Heavy- and light-chain substitutions against a bacterial transcriptional regulator

The most distinctive residue of this site is an arginine, the last of three in a row, followed directly by a phenylalanine. It belongs to a helix-turn-helix transcriptional regulator from an unclassified Mesorhizobium, and the sequence used here may be only one domain of that protein.

Target sequence: MSAQSVAQQLGLSVRYVHDLLQETGMSFSERVLELRLQSAHRMLSHKHSDMRVSDIALTSGFSDVSYFNRCFRRRFGYTPTSAR

The binder is an antibody Fv, a heavy and a light variable domain. Each chain is numbered sequentially from its first residue, not by an antibody scheme.

Starting design: VH: QVQLVQSGAEVKKPGSSVKVSCKASGGSLLYHKVSWVRQAPGQGLEWMGWIMMINGPTNYAQKFQGRVIITADESSNTAYMELNSLKSEDTAVYYCAKMESVYDSPESPDFVFVLDIWGQGTMVTVSS VL: DIVLTQTPLSLPVSLGDQASISCRSSQSLVNSDGITALHWYLQKPGQSPKLLIYKASSRFSGVPDRFSGSGSGTDFTLKISRVEAEDLGVYFCSQGLPDPPMTFGAGTKLELK

Structure prediction before any mutation:
Amino acid sequence: MSAQSVAQQLGLSVRYVHDLLQETGMSFSERVLELRLQSAHRMLSHKHSDMRVSDIALTSGFSDVSYFNRCFRRRFGYTPTSAR
Amino acid sequence: QVQLVQSGAEVKKPGSSVKVSCKASGGSLLYHKVSWVRQAPGQGLEWMGWIMMINGPTNYAQKFQGRVIITADESSNTAYMELNSLKSEDTAVYYCAKMESVYDSPESPDFVFVLDIWGQGTMVTVSS
Amino acid sequence: DIVLTQTPLSLPVSLGDQASISCRSSQSLVNSDGITALHWYLQKPGQSPKLLIYKASSRFSGVPDRFSGSGSGTDFTLKISRVEAEDLGVYFCSQGLPDPPMTFGAGTKLELK
């Protein structure tokens, strides 16, 4: 998976994705899931109460809602629903 | 580039408390955990606990449970560590550090933590 | 708690020497996805620790390629192929499995003979 494809999925510039990766000091593939999860949390926190969790997951680059829920819970310690 | 700047050195008496601050600049800590780690003079590193900056969940090492309180102020991008009932053996440099989640690939849901950015440290001396 | 045992505790070297530091864990550091949670930090004199190697063998950005990490499961090694003056300090291994607590080895002081 390339930086270009992730940038398109998340609505970010390719330059911005590259800049974030340089700041972390780690490879792109190690960081993609973090970027997706932070994007999803941002959408949940901005009072997108009319968006379903499944829609937020898809918009954040996840194709499987069960996988998204597991990743989110493991990363943040609470469910996407609880992050609202 | 994220930098963590801690409050200045403190000299405390036994039985008192200390509160150390850790302010981030150059980037947000909002979606990250911040760990506190201490180092007694000439000794190794000892993990004290972490806080998730957003919403404030915490986890404390058992040794410090009941004495340590870690808090966060999201709006100021600052974490705090308060250690109560100080003893001479609490004399140490106290560090904050940003916890970074590292995955193998986008398809692997588990991760490991690293401490990628550390504050400069705050010397706390406990003496009578 | 996971105990990390570093050997040696003190490693006197001459500049240009190869150096090797061992870290042994009381239990496997491989998570459920096969990621190894063993990391190496360098604390130079008067400074805070800095990340060198993560996931046993991955160099953090800006770390020279004379540093290499290896190992799996419970036995890990950090090697410096040619020690430079800027490499002197205390090396800590650490485990960062998601379940707390995070733990550290006691440190190995790399110092001039």
């Amino acid at each position: 998976m390339s930086a270009q494809s992730v940038a398109q999925q998340l609505g970010l510039s390719v330059r911005y994705v590259h800049d974030l990766l340089q700041e972390t000091g780690m490879s792109f593939s190690e960081r993609v899931l973090e970027l997706r999860l932070q994007s999803a949390h941002r959408m949940l926190s901005h009072k997108h109460s009319d968006m379903r969790v499944s829609d937020i997951a898809l918009t954040s680059g996840f194709s499987d809602v069960s996988y998204f829920n597991r990743c989110f819970r493991r990363r943040f310690g609470y469910t996407p629903t609880s992050a609202r | 580039q994220v930098q963590l700047v801690q409050s200045g050195a403190e000299v405390k008496k036994p039985g008192s408390s200390v509160k150390v601050s850790c302010k981030a600049s150059g980037g947000s800590l909002l979606y990250h955990k911040v760990s506190w780690v201490r180092q007694a003079p000439g000794q190794g590193l000892e993990w004290m606990g972490w806080i998730m900056m957003i919403n404030g969940p915490t986890n404390y090492a058992q040794k410090f449970q009941g004495r340590v309180i870690i808090t966060a102020d999201e709006s100021s991008n600052t974490a705090y560590m308060e250690l109560n009932s100080l003893k001479s053996e609490d004399t140490a440099v106290y560090y904050c550090a940003k916890m970074e989640s590292v995955y193998d690939s986008p398809e692997s849901p588990d991760f490991v933590f690293v401490l990628d950015i550390w504050g400069q440290g705050t010397m706390v001396t406990v003496s009578s | 708690d996971i105990v990390l045992t570093q050997t040696p505790l003190s490693l006197p070297v001459s500049l240009g020497d190869q150096a090797s530091i061992s870290c042994r864990s009381s239990q496997s550091l491989v998570n459920s996805d096969g990621i190894t949670a063993l990391h190496w930090y360098l604390q130079k004199p008067g400074q805070s620790p800095k990340l060198l190697i993560y996931k046993a063998s991955s160099r953090f950005s800006g770390v020279p390629d004379r540093f290499s990490g290896s190992g799996s499961g419970t036995d890990f090694t950090l090697k410096i192929s040619r020690v430079e003056a800027e490499d002197l300090g205390v090396y800590f291994c650490s485990q960062g499995l998601p379940d707390p607590p995070m733990t550290f080895g006691a440190g190995t002081k790399l110092e001039l003979k």

The arginine is target R75. In the starting model, heavy S101 hydrogen-bonds to it, the backbone of heavy Y31 does too, and heavy F111 lies against it and its neighbor R74. Nearby, target E30, R31 and E34 form a charged patch on another helix, met mainly by the heavy chain's third loop, CDR-H3. The light chain reaches target residues around T24 to M26, and E30. All structures and binding effects described here are computed estimates, and only experiments could confirm them.

Each step below makes one substitution in the template, the best design so far. Before reading an outcome, try to predict it from the residue's position and chemistry.

1. The first step is heavy S108K, in CDR-H3. Predicted binding is much stronger, and the variant becomes the template. S108 meets target Y67 through a backbone hydrogen bond, and K108 keeps it. Elsewhere, heavy Q1 gains contacts with target E23 and heavy P109 reaches R74, while light F60 and S61 lose contacts at M26 and G25. Lysine adds a positive charge, but the contacts do not explain so large a gain.

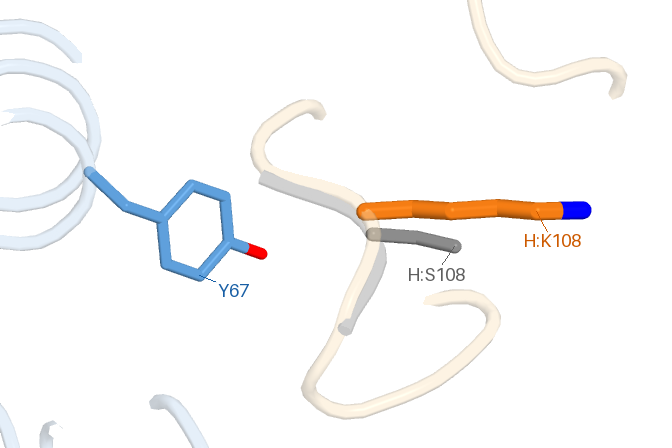
Heavy S108K beside target Y67, with the old side chain in gray, the new one in orange and target residues in blue. Only one of the repeated predictions is pictured each time, with dashes for its possible hydrogen bonds; the text goes by what most predictions agree on, which may be fewer bonds.

2. Next comes light D99E, in CDR-L3. The substitution is predicted to be tolerated, with binding about level, so the template stays as it was. Neither D99 nor E99 makes a steady contact with the target. Both carry a negative charge and differ only modestly in length, which probably accounts for the small effect. A few contacts shift elsewhere, including the loss of a hydrogen bond from light S61 to the backbone of target Q22.

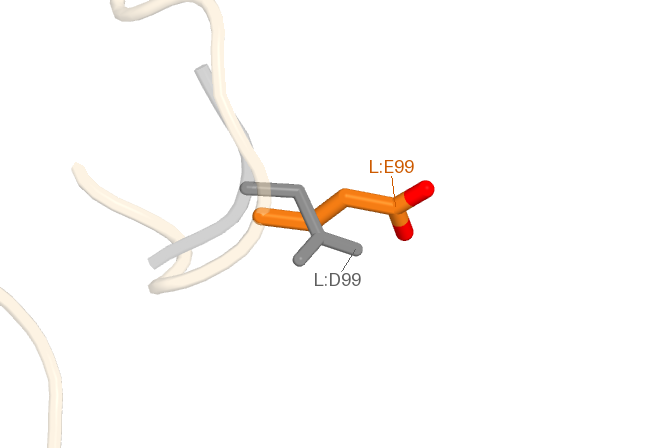
Light D99E, with no target residue close enough to be drawn.

3. Heavy Y31W replaces one aromatic residue with a larger one in CDR-H1. It is predicted to be severely damaging, and the template is retained. Y31 lies against target Q38, H41 and R42, and its backbone hydrogen-bonds to R75. For W31 the model settles on no reliable arrangement, so its new contacts cannot be read. Tryptophan's extra bulk may be hard to accommodate here, though that is only an inference.

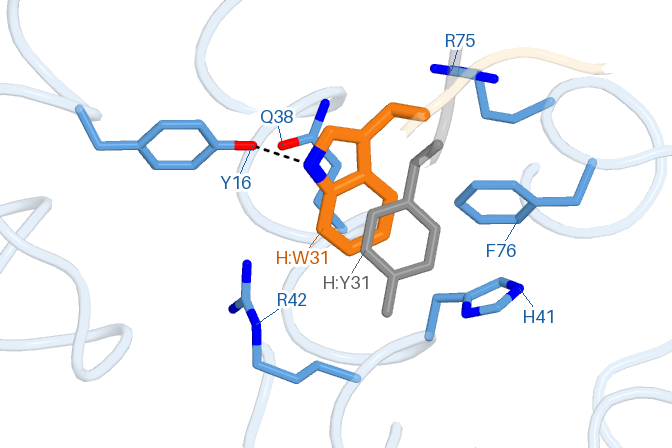
Heavy Y31W with target Y16, Q38, H41, R42, R75 and F76.

4. In heavy D110Q, also in CDR-H3, a charged side chain gives way to a neutral one. The variant is expected to be a much weaker binder, so the template does not change. D110 forms a salt bridge with target R74. Q110 still touches R74 and hydrogen-bonds to it, but glutamine has no charge to pair with the arginine. Losing that charge pairing is the likeliest reason for the drop, although contacts made by heavy Q1 and the light chain shift as well.

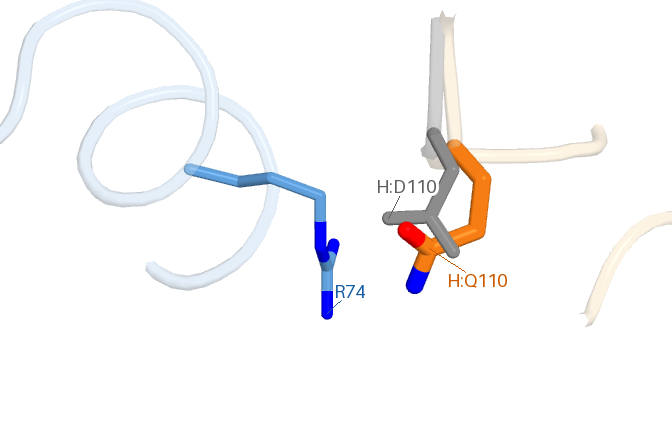
Heavy D110Q beside target R74.

5. Heavy F113E puts a charged residue in place of an aromatic one near the end of CDR-H3. The predicted effect is positive, and E113 is carried forward into the template. Neither side chain makes a steady contact with the target. The only recorded change is that heavy P109 no longer lies against target R74, which would not by itself suggest a gain. The contacts leave this improvement unexplained.

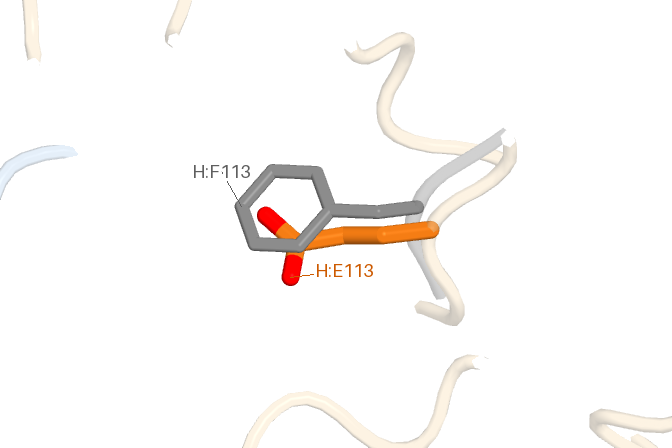
Heavy F113E, with no target residue close enough to be drawn.

6. The substitution heavy M52Q, in CDR-H2, is predicted to be tolerated: binding is essentially unchanged, and the template keeps M52. The methionine rests against target F76. Q52 keeps that contact and adds hydrogen bonds to R75 and to the backbone of F76. The new polar contacts may simply offset the loss of methionine's greasier surface.

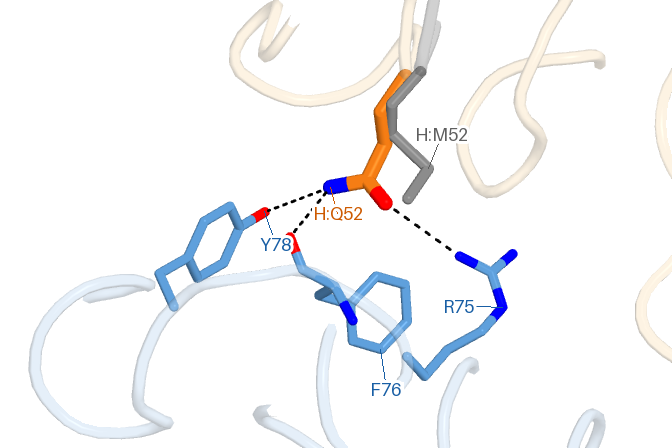
Heavy M52Q with target R75, F76 and Y78.

7. Heavy E100G strips a CDR-H3 position of its side chain. Predicted binding is far weaker, and the template is kept. E100 forms a salt bridge with target R31 and also touches M26, despite having the like-charged E34 close by. G100 yields no dependable pose. Even so, glycine has no side chain with which to make that salt bridge, and this probably contributes to the loss.

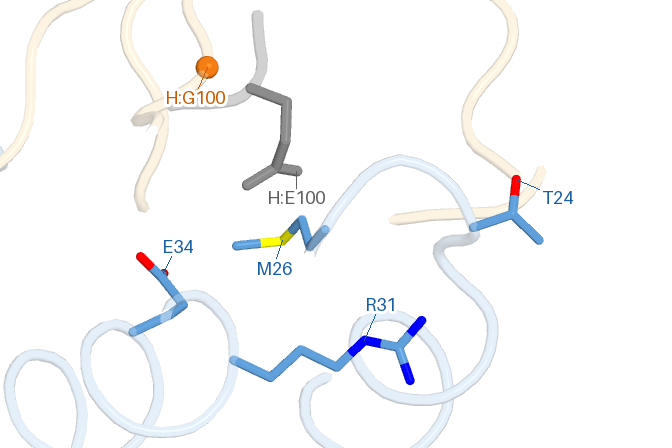
Heavy E100G with target T24, M26, R31 and E34.

8. With heavy F111E, a CDR-H3 aromatic becomes an acid. The predicted effect is strongly negative, leaving the template unaltered. F111 lies across target R74 and R75. One might expect glutamate to attract two arginines, yet the model finds no trustworthy placement for E111. The broad aromatic surface of phenylalanine is probably what matters here, and a charge does not appear to replace it.

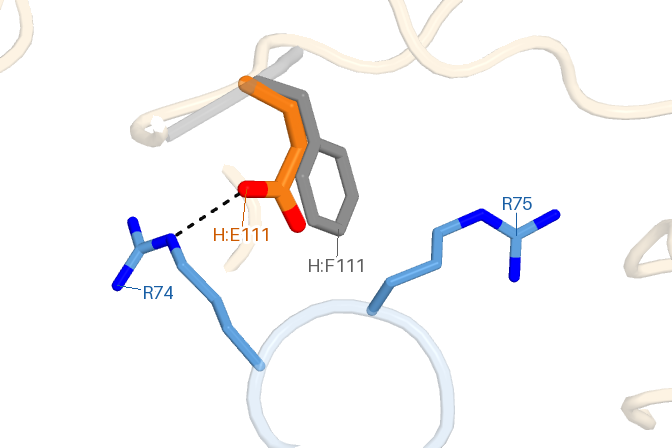
Heavy F111E with target R74 and R75.

9. Heavy S101D introduces a negative charge beside R75. It is predicted to be severely damaging, so S101 remains in the template. Serine hydrogen-bonds to target R75. D101 forms a salt bridge with the same arginine, but it also brings its charge close to target E34, which is negative too. Repulsion from E34 may outweigh the new attraction. A salt bridge in a model is therefore no guarantee of better predicted binding.

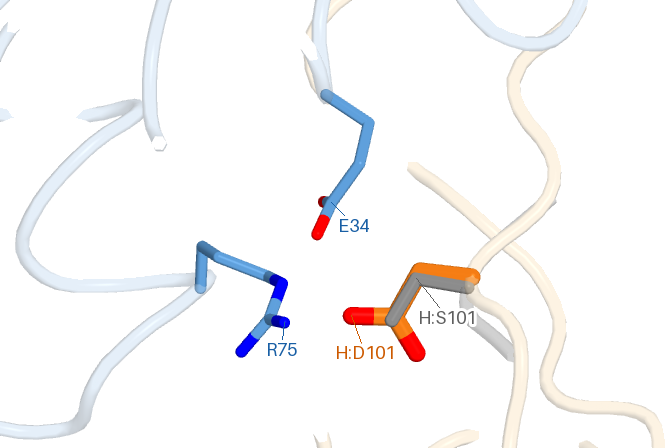
Heavy S101D with target E34 and R75.

10. Heavy E107T, in CDR-H3, swaps an acid for a small neutral residue. It is expected to be a weaker binder, and the template stands. The recorded contact is the same before and after: the residue's backbone hydrogen-bonds to target Y67. Since that bond survives, the side chain must matter in some less direct way. Loss of the negative charge is one possible reason.

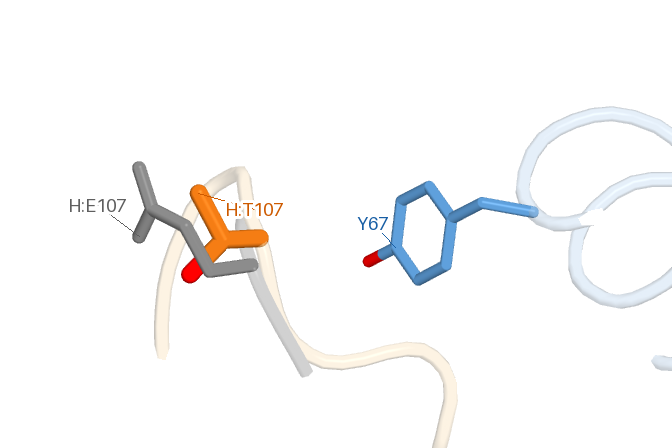
Heavy E107T beside target Y67.

11. One position earlier, heavy P106I is predicted to weaken binding, and the template keeps its proline. P106 touches target V32, and its backbone hydrogen-bonds to Y67. I106 does both as well. Both residues are nonpolar, and the contacts give no reason for the decline.

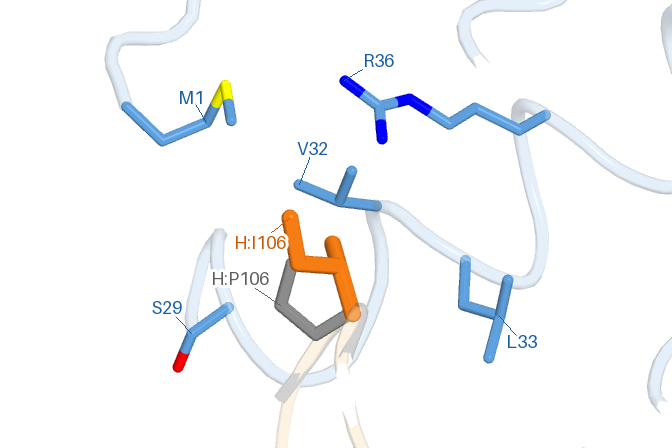
Heavy P106I with target M1, S29, V32, L33 and R36.

12. Light S58N, in CDR-L2, exchanges one small polar residue for a somewhat larger one. Predicted binding is stronger, and N58 joins the template. Neither residue makes a steady target contact. On the heavy chain, the backbone of D104 gains a hydrogen bond to target S29, while E100 no longer touches M26. These distant shifts do not clearly explain the improvement.

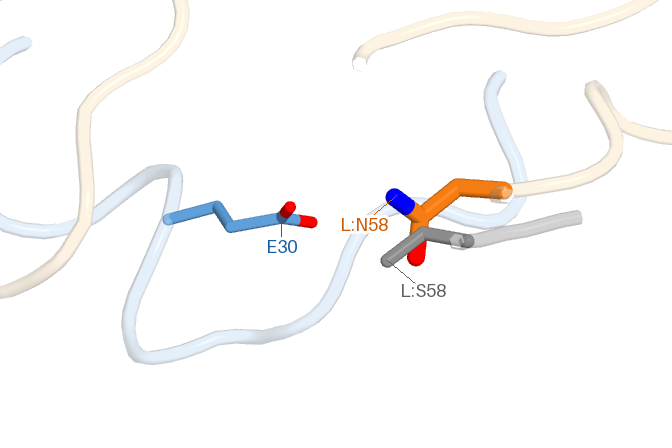
Light S58N near target E30.

13. Heavy S101L returns to the position beside R75, this time with a greasy side chain. The predicted effect is strongly negative, and the template is unchanged. Serine's hydrogen bond to target R75 disappears, and L101 merely lies against the arginine. Leucine's side chain cannot form hydrogen bonds, a likely cause of the loss. Taken with S101D, this suggests that the position favors a side chain that is polar but uncharged.

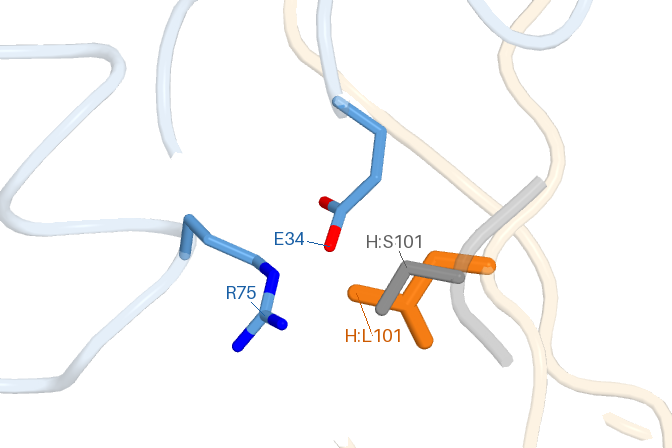
Heavy S101L with target E34 and R75.

14. Heavy E107D keeps the acid but shortens it. This substitution is predicted to be tolerated, with no real change in binding, so the template is not replaced. The backbone hydrogen bond to target Y67 is again preserved. Unlike the threonine of step 10, aspartate retains the negative charge, which fits the idea that charge matters at this position.

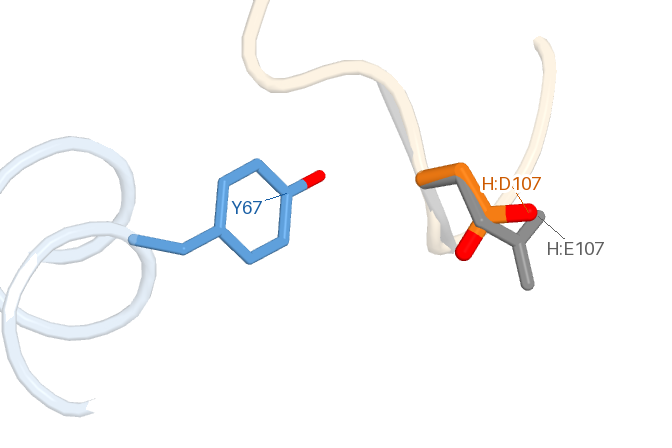
Heavy E107D beside target Y67.

15. Heavy P106F places a large aromatic where isoleucine was tried before. Predicted binding holds steady, and the template retains P106. The proline now touches target M1 as well as V32. F106 gives up M1 but reaches V32, L33, R36 and F62, and its backbone still hydrogen-bonds to Y67. This wider contact may compensate for whatever is lost with proline, but it brings no predicted net gain.

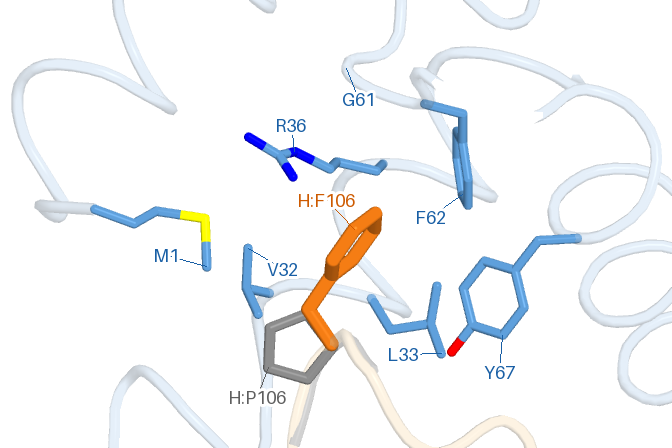
Heavy P106F with target M1, V32, L33, R36, G61, F62 and Y67.

16. Heavy Y31V tests a smaller side chain in CDR-H1. It is expected to be a much weaker binder, and Y31 stays in the template. V31 still touches target Q38 and H41, and its backbone still hydrogen-bonds to R75, but contact with R42 is gone. Valine is smaller and not aromatic, so it probably covers less of this surface. Several contacts elsewhere also rearrange, including the loss of light S61's contacts with target T24.

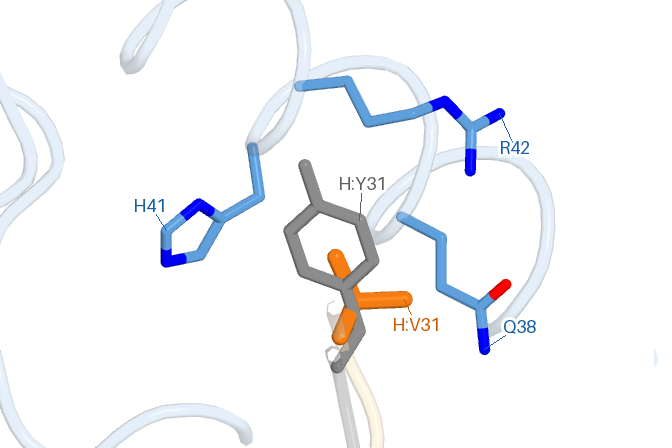
Heavy Y31V with target Q38, H41 and R42.

17. Heavy I54T, in CDR-H2, trades a greasy side chain for a smaller, more polar one. It is predicted to be tolerated, at about the template's level, so I54 is kept. Both residues touch target H41, which may be why so little changes. Heavy H32 gains a hydrogen bond to target Q38 and heavy P57 comes to rest against Y78, without a predicted benefit.

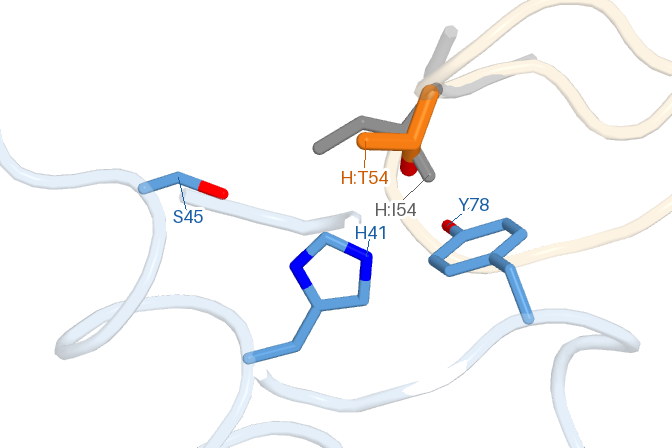
Heavy I54T with target H41, S45 and Y78.

18. Heavy Y103E turns a CDR-H3 aromatic into an acid. Predicted binding is far weaker, and the template remains in place. Y103 lies against target L33 and E34, and its backbone pairs with that of E30. No reliable pose emerges for E103. A negative charge facing the acidic E30 and E34, in place of an aromatic surface, is a plausible reason.

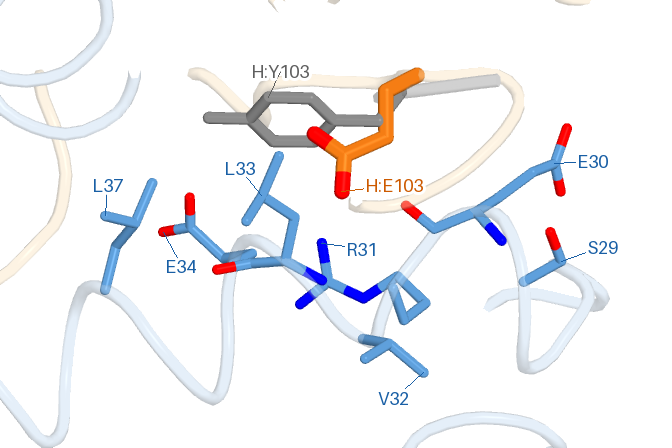
Heavy Y103E laid onto the earlier design's pose, with target S29, E30, R31, V32, L33, E34 and L37.

The overall best is therefore the template from step 12, which carries heavy S108K, heavy F113E and light S58N. It is predicted to bind much more strongly than the starting design.

Final design: VH: QVQLVQSGAEVKKPGSSVKVSCKASGGSLLYHKVSWVRQAPGQGLEWMGWIMMINGPTNYAQKFQGRVIITADESSNTAYMELNSLKSEDTAVYYCAKMESVYDSPEKPDFVEVLDIWGQGTMVTVSS VL: DIVLTQTPLSLPVSLGDQASISCRSSQSLVNSDGITALHWYLQKPGQSPKLLIYKASNRFSGVPDRFSGSGSGTDFTLKISRVEAEDLGVYFCSQGLPDPPMTFGAGTKLELK

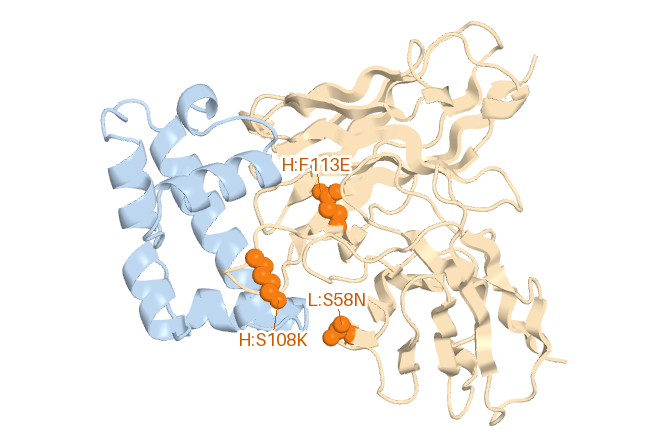
The whole final complex, with the target in pale blue, the binder in pale orange and the side chains that differ from the start as orange spheres.

What this target wants from a binder, as far as the predictions show, is a heavy chain that answers its charges precisely and covers the surface between them. Around target R74 and R75, they favor an acid at heavy 110, an aromatic at 111 and a small, polar, uncharged residue at 101. Tyrosine is favored at heavy 31, where both a larger and a smaller replacement are predicted to be damaging. Facing target E30, R31 and E34, glutamate suits heavy 100 and tyrosine suits 103; an acid at 103 is best avoided.

Other positions are more forgiving. Heavy 52 and 54 each tolerate the one polar replacement tried. Heavy 107 appears to prefer an acid, while 106 accepts proline or phenylalanine better than isoleucine. Lysine at heavy 108, glutamate at heavy 113 and asparagine at light 58 are all favored, but the contacts do not show why, so they are weaker guides to general rules. Light Y54 and K55 both contact target E30 in the final model, but neither was varied, so their importance remains open.

The broader lesson is to judge a substitution by everything around it. New hydrogen bonds at heavy 52 bring no predicted gain, and a new salt bridge at heavy 101 accompanies a large predicted loss.